The nanobody in this note covered a helical face of an HPt domain-containing protein from Nereida. HPt domains relay phosphoryl groups in bacterial signaling. The covered face was mostly greasy, with charged and amide side chains set among the hydrophobic ones. The binding predictions here were made in silico, from a model's own scoring of the interface; the structures were computed too, and nothing was measured.

Target sequence: MIDWAQVRALQSDVGDEIFDEVVKIFDIETRGLIGALEGSTTDAERSKIAHGIRGSAVNFGMSDVVEAAKQIEQQPENVAHVATLRQAYDSTIDVFLTNLGAKRLNQEFG
Starting nanobody sequence: QVQLVESGGGLVQPGRSLRLSCAASGYDIDFQPVAWYRQAPGKQRELVASITWNGQQYYADSVKGRFTISRDNGKNTVYLQMNSLKPEDTAVYYCNVVSEGYWGQGTQVTVSS

Folding the sequences together gives this model.
């Protein structure tokens, strides 16, 4: 689930011109952090990485990603939560990028 | 609350260098992407450079080859080395965690003879 009101607020705050670059940076970073989670060996490491992902996902209104990252923070010893986060992110980012393209086209005529 | 404080700005002549610092307090940036932005008077804010948690860098075309972003996670700090400064680099420079919508005071950079 994506909070598009929050996405529009972020877009307005950073400016339309750079928003696409901010989205690309976020996606690259988050995929890298999920990879680091999958290779992690300690509870402390998993909790810390998940905390970073949750913070960024909040700003992009990605509630399913936020909840999955929060579960890792709460139960870092349960490595099955990492797979849940990857699945949530992969699903959410596909929807996000698809709908961002559609919303951008509408905004260009508004 | 995220609190990132910019410093290192000043008045310099064209062709000179400055190094800006972005220090976090009460917030750990180890696993956060950080960016530098700038805003000249009467213009919209623009992204200057960004760095991922593991050091991957991105630059605006106008600063490629002149500016270098780096991070020292042990000091909880991100830097912007600005070389070969031009009058068009004059702006207030801000740092922020990528995707944050709140801005600090920034640090003024003025490039003028």
């Amino acid at each position: 689930m994506i909070d598009w009101a929050q996405v529009r607020a972020l877009q307005s705050d950073v400016g339309d011109e750079i928003f696409d670059e901010v989205v690309k940076i976020f996606d690259i970073e988050t995929r890298g952090l999920i990879g680091a989670l999958e290779g992690s060996t300690t509870d402390a490491e998993r909790s810390k990485i998940a905390h970073g992902i949750r913070g960024s996902a909040v700003n992009f209104g990605m509630s399913d990603v936020v909840e999955a990252a929060k579960q890792i923070e709460q139960q870092p010893e349960n490595v099955a939560h990492v797979a849940t986060l990857r699945q949530a992110y992969d699903s959410t980012i596909d929807v996000f990028l698809t709908n961002l393209g559609a919303k951008r086209l509408n905004q260009e005529f508004g | 609350q995220v609190q990132l404080v910019e410093s290192g700005g000043g008045l310099v002549q064209p062709g000179r260098s400055l190094r800006l610092s972005c220090a976090a307090s009460g917030y750990d940036i180890d696993f956060q992407p950080v960016a530098w932005y700038r805003q000249a008077p009467g213009k919209q804010r623009e992204l200057v450079a960004s760095i991922t948690w593991n050091g991957q860098q991105y630059y605006a075309d106008s600063v490629k080859g002149r500016f270098t972003i780096s991070r020292d996670n042990g000091k909880n700090t991100v830097y912007l080395q600005m070389n070969s400064l031009k009058p068009e680099d004059t702006a207030v420079y801000y740092c922020n965690v990528v995707s944050e919508g709140y801005w600090g005071q920034g640090t003024q950079v003025t490039v003028s003879s």

Numbering runs sequentially along each chain, so nanobody positions may differ from standard antibody schemes.

In the starting model, binder CDR1 supplied D28 and D30, both salt-bridged to target K48, along with F31 against target L33, K48 and I49, and P33 against target E29. In CDR2, binder W53 lay over target E29, G32, L33 and A36, and its backbone hydrogen-bonded to E29. In CDR3, binder V98 met target I25, while S99 and E100 engaged target N59. The starting nanobody was the first parent sequence, and a variant replaced it only when predicted to bind better.

**Variant 1: D28S**

The substitution D28S, in CDR1, was computed to be neutral, and the parent sequence was kept. Binder D28 had formed a salt bridge with target K48; S28, which is uncharged, made no lasting contact with the target. Binder D30 also paired with K48 in the parent model, which may be why losing one of the two acids cost so little.

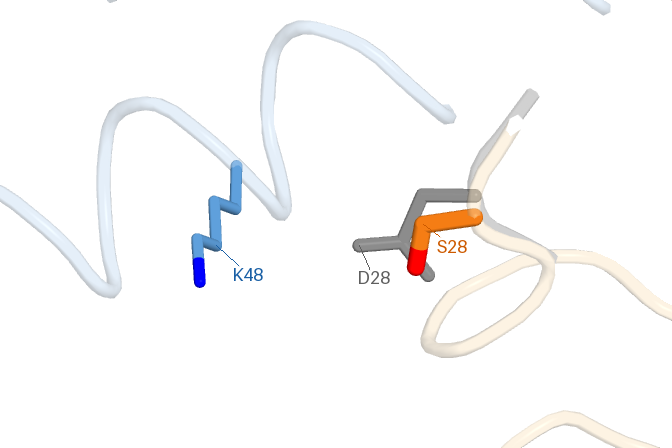
Close-up of D28S beside target K48, with the old side chain in gray, the new one in orange and the target residue in blue. Only one of the repeated predictions is pictured each time, with dashes for its possible hydrogen bonds; the description keeps to bonds found in a majority of the models.

**Variant 2: S50L**

The substitution S50L, in CDR2, was computed to be unfavorable, and the parent sequence stood. Binder S50 had only grazed target I25. A leucine might be expected to suit an isoleucine neighbor, but the model did not settle on a dependable placement for this variant. There were therefore no reliable new contacts to explain the result. The larger side chain may simply have fitted poorly where serine had sat.

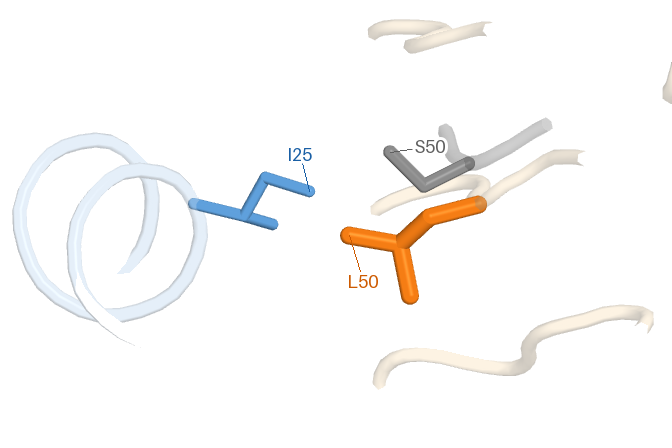
Close-up of S50L, with target I25 drawn.

**Variant 3: V98M**

The substitution V98M, in CDR3, was computed to be unfavorable and was not carried forward. Binder V98 had rested against target I25, a match of two hydrophobic side chains. Methionine is also hydrophobic, but it is longer and more flexible, and the variant had no trustworthy predicted placement. Its contacts cannot account for the drop; the change in size is one possible reason.

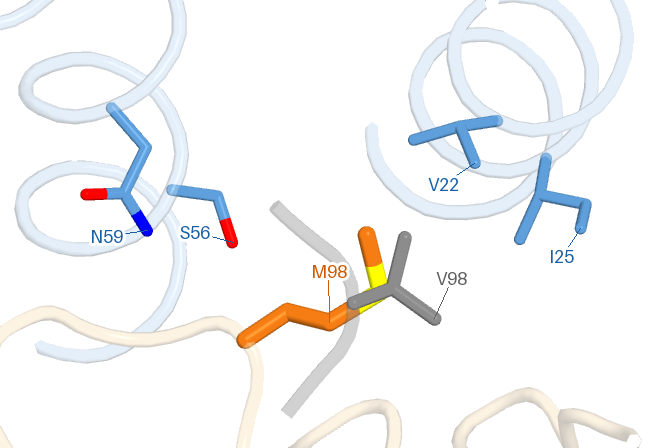
Close-up of V98M, with target V22, I25, S56 and N59 drawn.

**Variant 4: S99N**

The substitution S99N, in CDR3, was computed to be neutral, leaving the parent sequence in place. Binder S99 had hydrogen-bonded to target N59 through both its backbone and its side chain, and had touched target F60. N99 kept the backbone bond, lay against N59 and F60, and used its side chain to hydrogen-bond to the backbone of target S56. One polar contact seems to have been traded for another, with no predicted net gain.

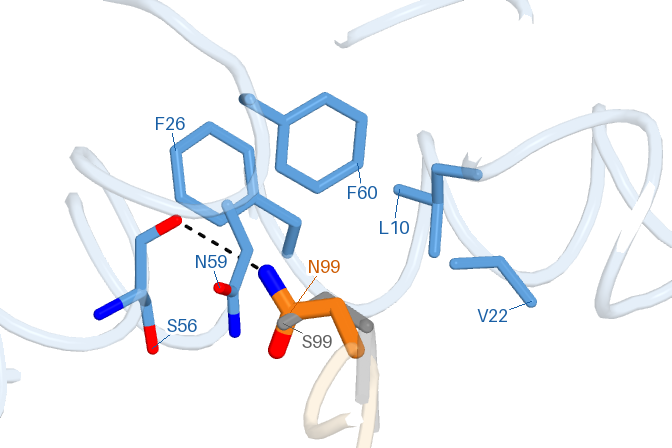
Close-up of S99N, with target L10, V22, F26, S56, N59 and F60 drawn.

**Variant 5: S99A**

The substitution S99A, at the same CDR3 position, was also computed to be neutral, so the parent sequence did not change. Binder A99 kept the backbone hydrogen bond to target N59 and the contact with target F60. It lost only the side-chain hydrogen bond to N59, which alanine cannot make. That bond therefore appeared to contribute little to the predicted binding.

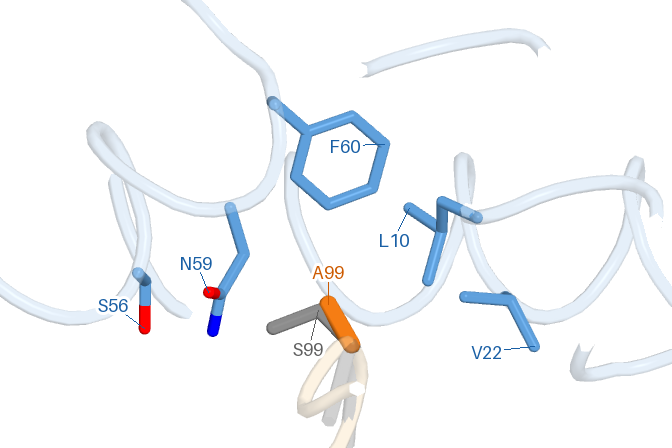
Close-up of S99A, with target L10, V22, S56, N59 and F60 drawn.

**Variant 6: T52L**

The substitution T52L, in CDR2, was computed to be favorable, and this variant became the parent sequence. Binder T52 had only brushed target E29, whereas L52 lay firmly against it. Nearby, binder Y58 lost its contact with target I28. The likeliest reason for the gain is that leucine's larger hydrophobic side chain covered more of the target surface, enough to outweigh the loss at Y58.

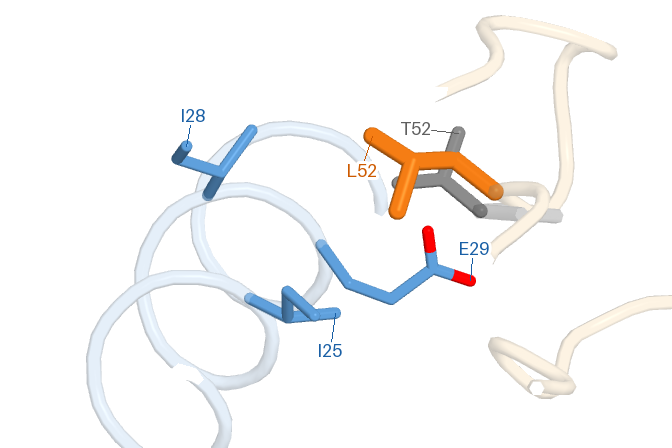
Close-up of T52L, with target I25, I28 and E29 drawn.

**Variant 7: V98L**

The substitution V98L, in CDR3, was computed to be unfavorable, and the parent sequence, now carrying L52, was retained. In that parent, binder V98 touched target V22 and I25. L98 kept both contacts and added target F26, so the contact pattern alone would have suggested an improvement. The contacts do not explain the result. Like methionine before it, leucine is larger than valine, and the extra bulk may have carried a cost that a list of neighbors does not show.

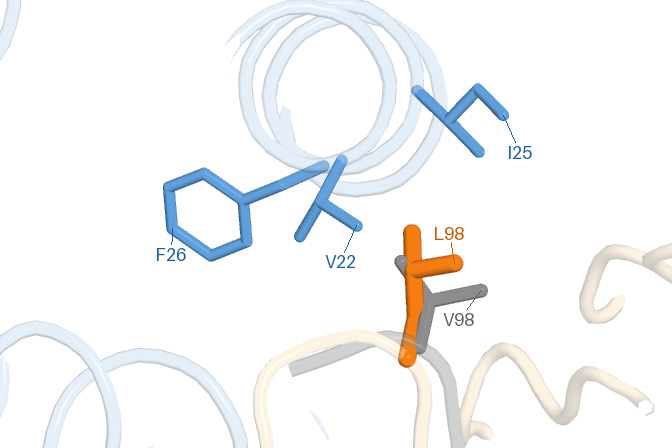
Close-up of V98L, with target V22, I25 and F26 drawn.

**Variant 8: S50D**

The substitution S50D, in CDR2, was computed to be strongly unfavorable, and the parent sequence was unchanged. Binder S50 had sat lightly near target I25, and the variant with D50 had no dependable predicted placement. Its contacts therefore offer no explanation, but a negative charge beside a hydrophobic isoleucine is a plausible source of trouble.

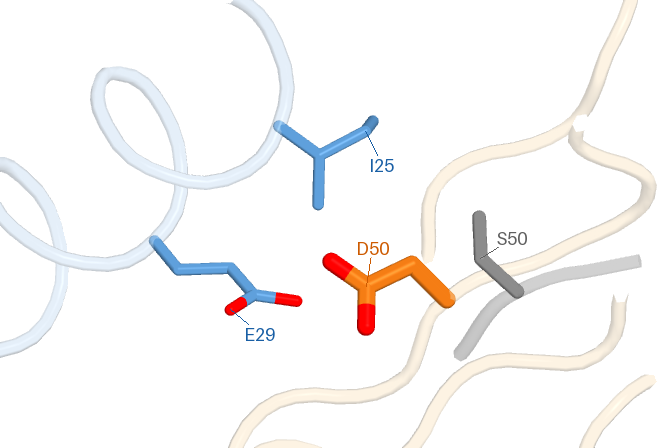
Close-up of S50D, with target I25 and E29 drawn.

**Variant 9: W53L**

The substitution W53L, in CDR2, was computed to be strongly unfavorable, and the parent sequence was kept. Binder W53 had spread over target E29, G32, L33 and A36, with a backbone hydrogen bond to E29. With L53 the model gave no placement that could be relied on, so the fate of those contacts is unknown. Leucine is hydrophobic but smaller and not aromatic, and it may have been unable to fill the space the tryptophan had occupied.

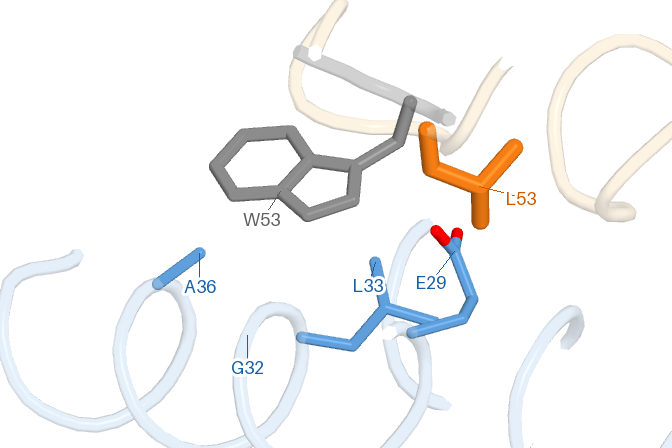
Close-up of W53L, with target E29, G32, L33 and A36 drawn.

**Variant 10: D30E and G101M**

The paired substitutions D30E, in CDR1, and G101M, in CDR3, were together computed to be favorable, and the variant became the new parent sequence. Binder E30 kept the salt bridge to target K48 that D30 had made. Binder G101 had only skimmed target L10 and D13, whereas M101 lay against target A9, L10 and D13. Binder W103 now hydrogen-bonded to the side chain of D13 instead of its backbone. The new hydrophobic contact from M101 is a plausible contributor, but the two changes were not separated here.

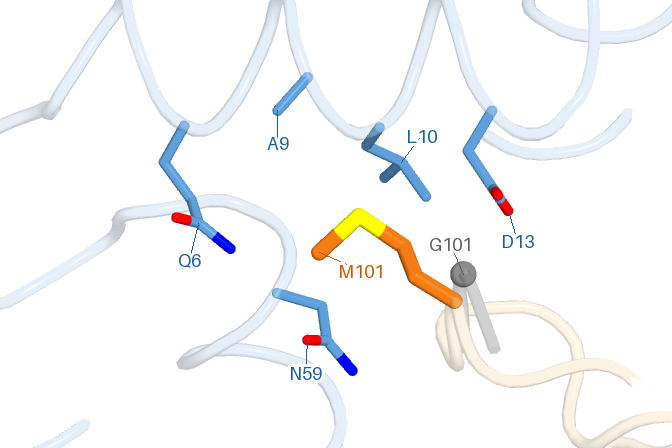
Close-up of G101M, with target Q6, A9, L10, D13 and N59 drawn.

**Variant 11: W53F and S99G**

The paired substitutions W53F, in CDR2, and S99G, in CDR3, were together computed to be favorable, and the variant was carried forward as the parent sequence. Binder F53 reproduced every listed contact of W53: target E29, G32, L33 and A36, plus the backbone hydrogen bond to E29. Binder G99 kept its backbone bond to target N59 but lost contact with target F60, and binder E100 lost its hydrogen bond to N59. The contacts do not show where the gain came from, and neither change can be credited alone. They do suggest that a smaller aromatic ring could still cover this patch.

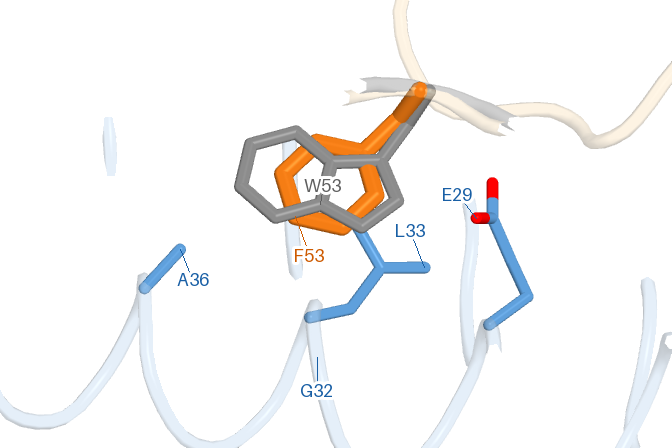
Close-up of W53F, with target E29, G32, L33 and A36 drawn.

**Variant 12: E30S**

The substitution E30S, in CDR1, was computed to be neutral, and the parent sequence kept its glutamate. Binder E30 had been salt-bridged to target K48; S30 made no steady contact with the target. Binder Q32 gained a hydrogen bond to target S56. As with D28S, the acid left at the other position may have been enough to answer the lysine's charge.

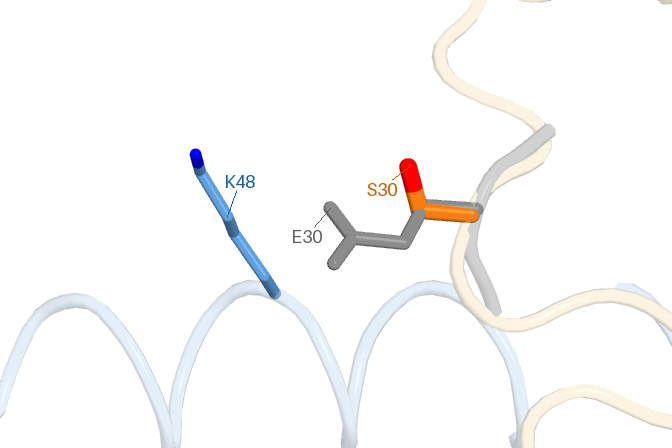
Close-up of E30S, with target K48 drawn.

**Variant 13: V98E**

The substitution V98E, in CDR3, was computed to be strongly unfavorable, so the parent sequence remained as it was. Binder V98 had touched target V22 and I25; E98 kept only I25. Binder L47, in the framework, also lost its contact with target I18. The probable reason is that a charged side chain was poorly suited to a hydrophobic patch.

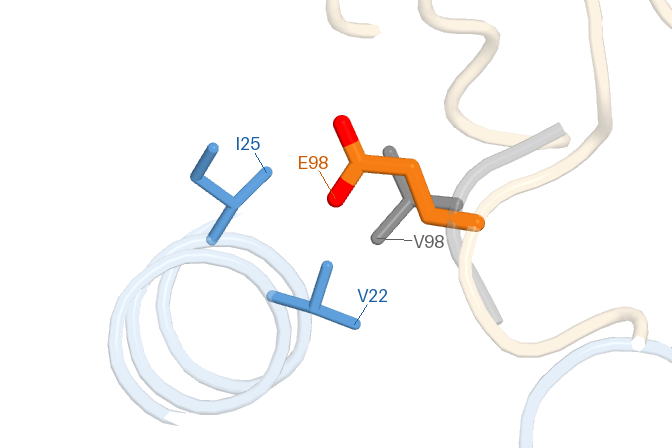
Close-up of V98E, with target V22 and I25 drawn.

**Variant 14: E30D**

The substitution E30D, in CDR1, was computed to be neutral and was not adopted. Binder D30 kept the salt bridge to target K48 and also lay against it. Elsewhere, binder Q44 reached target E17, and E100 regained a hydrogen bond to target N59. The two acids seemed interchangeable here. This hints that G101M mattered more than D30E in their earlier pairing, although other positions had changed since then.

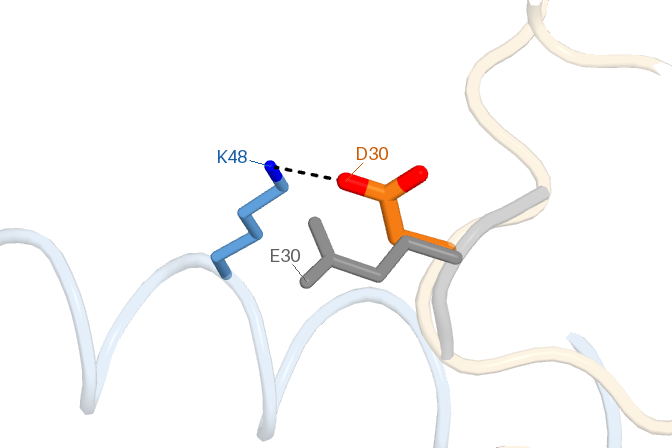
Close-up of E30D, with target K48 drawn.

**Variant 15: P33L**

The substitution P33L, in CDR1, was computed to be neutral, and the parent sequence kept its proline. Binder P33 had contacted target E29; L33 kept that contact and added target I25. Meanwhile binder V98 moved from I25 to target F60, and binder L47 lost target I18. The larger side chain's new contact may have been offset by these losses.

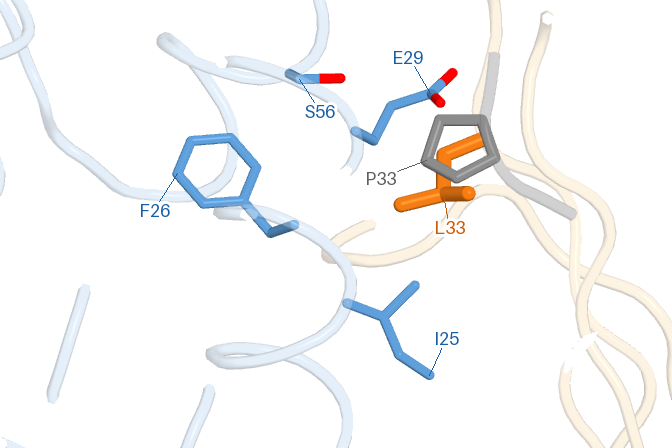
Close-up of P33L, with target I25, F26, E29 and S56 drawn.

**Variant 16: P33A**

The substitution P33A, at the same CDR1 position, was computed to be favorable and entered the parent sequence. Binder A33 stayed against target E29 and gained a backbone hydrogen bond to it, a bond not seen with proline or leucine there. Binder Q44 now met target E17 and L47 met target I25, while V98 lost target V22. The added hydrogen bond and framework contacts plausibly outweighed that loss.

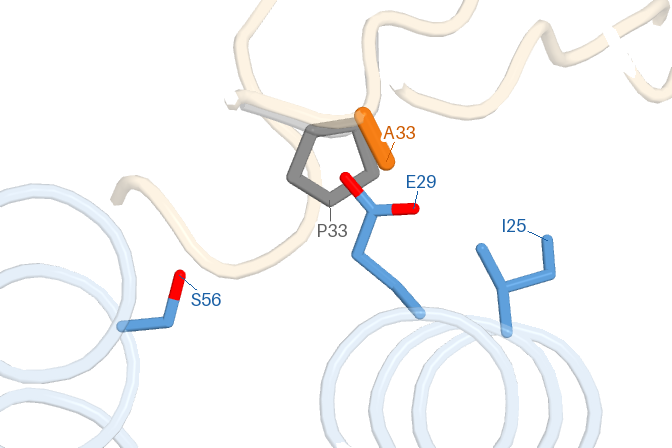
Close-up of P33A, with target I25, E29 and S56 drawn.

This last variant was the overall best, computed to be strongly favorable relative to the starting nanobody. It combined D30E, P33A, T52L, W53F, S99G and G101M.

Final nanobody sequence: QVQLVESGGGLVQPGRSLRLSCAASGYDIEFQAVAWYRQAPGKQRELVASILFNGQQYYADSVKGRFTISRDNGKNTVYLQMNSLKPEDTAVYYCNVVGEMYWGQGTQVTVSS

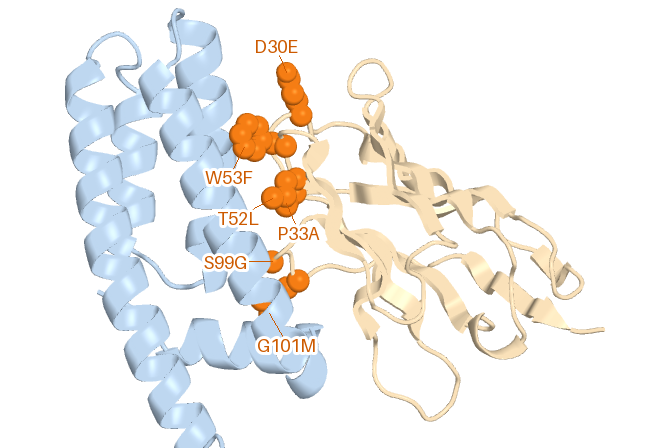
The whole final complex, with the target in pale blue, the binder in pale orange and the side chains that differ from the start as orange spheres.

**What this target favors in a binder**

The predictions favored a mostly hydrophobic binder surface with a few well-placed polar contacts. At binder position 53, an aromatic side chain suited target E29, G32, L33 and A36. Phenylalanine held the same contacts as tryptophan, though its gain came alongside S99G; leucine was strongly unfavorable. At position 52, leucine was preferred to threonine against target E29.

Position 98, facing target I25, called for a compact hydrophobic residue. Valine was predicted to be better than methionine, leucine and, by a wide margin, glutamate. Position 50 favored small, uncharged serine: leucine was unfavorable there and aspartate far more so. At position 101, methionine reached target A9, L10 and D13 and probably helped, although it was introduced together with D30E.

Position 33 favored alanine, which allowed a backbone hydrogen bond to target E29, over proline or leucine. Position 99 tolerated asparagine and alanine as well as serine, and glycine was accepted in a favorable pair. The contact shared by all four was the backbone hydrogen bond to target N59.

Near target K48, acids at positions 28 and 30 formed salt bridges, yet either could be replaced by serine at no predicted cost while the other remained. Removing both was never tested, so keeping at least one is the cautious choice. The predictions advise most clearly against placing negative charge at positions 50 or 98, and against giving up the aromatic ring at 53. They also caution that added bulk or extra contacts do not guarantee a gain, as V98L showed.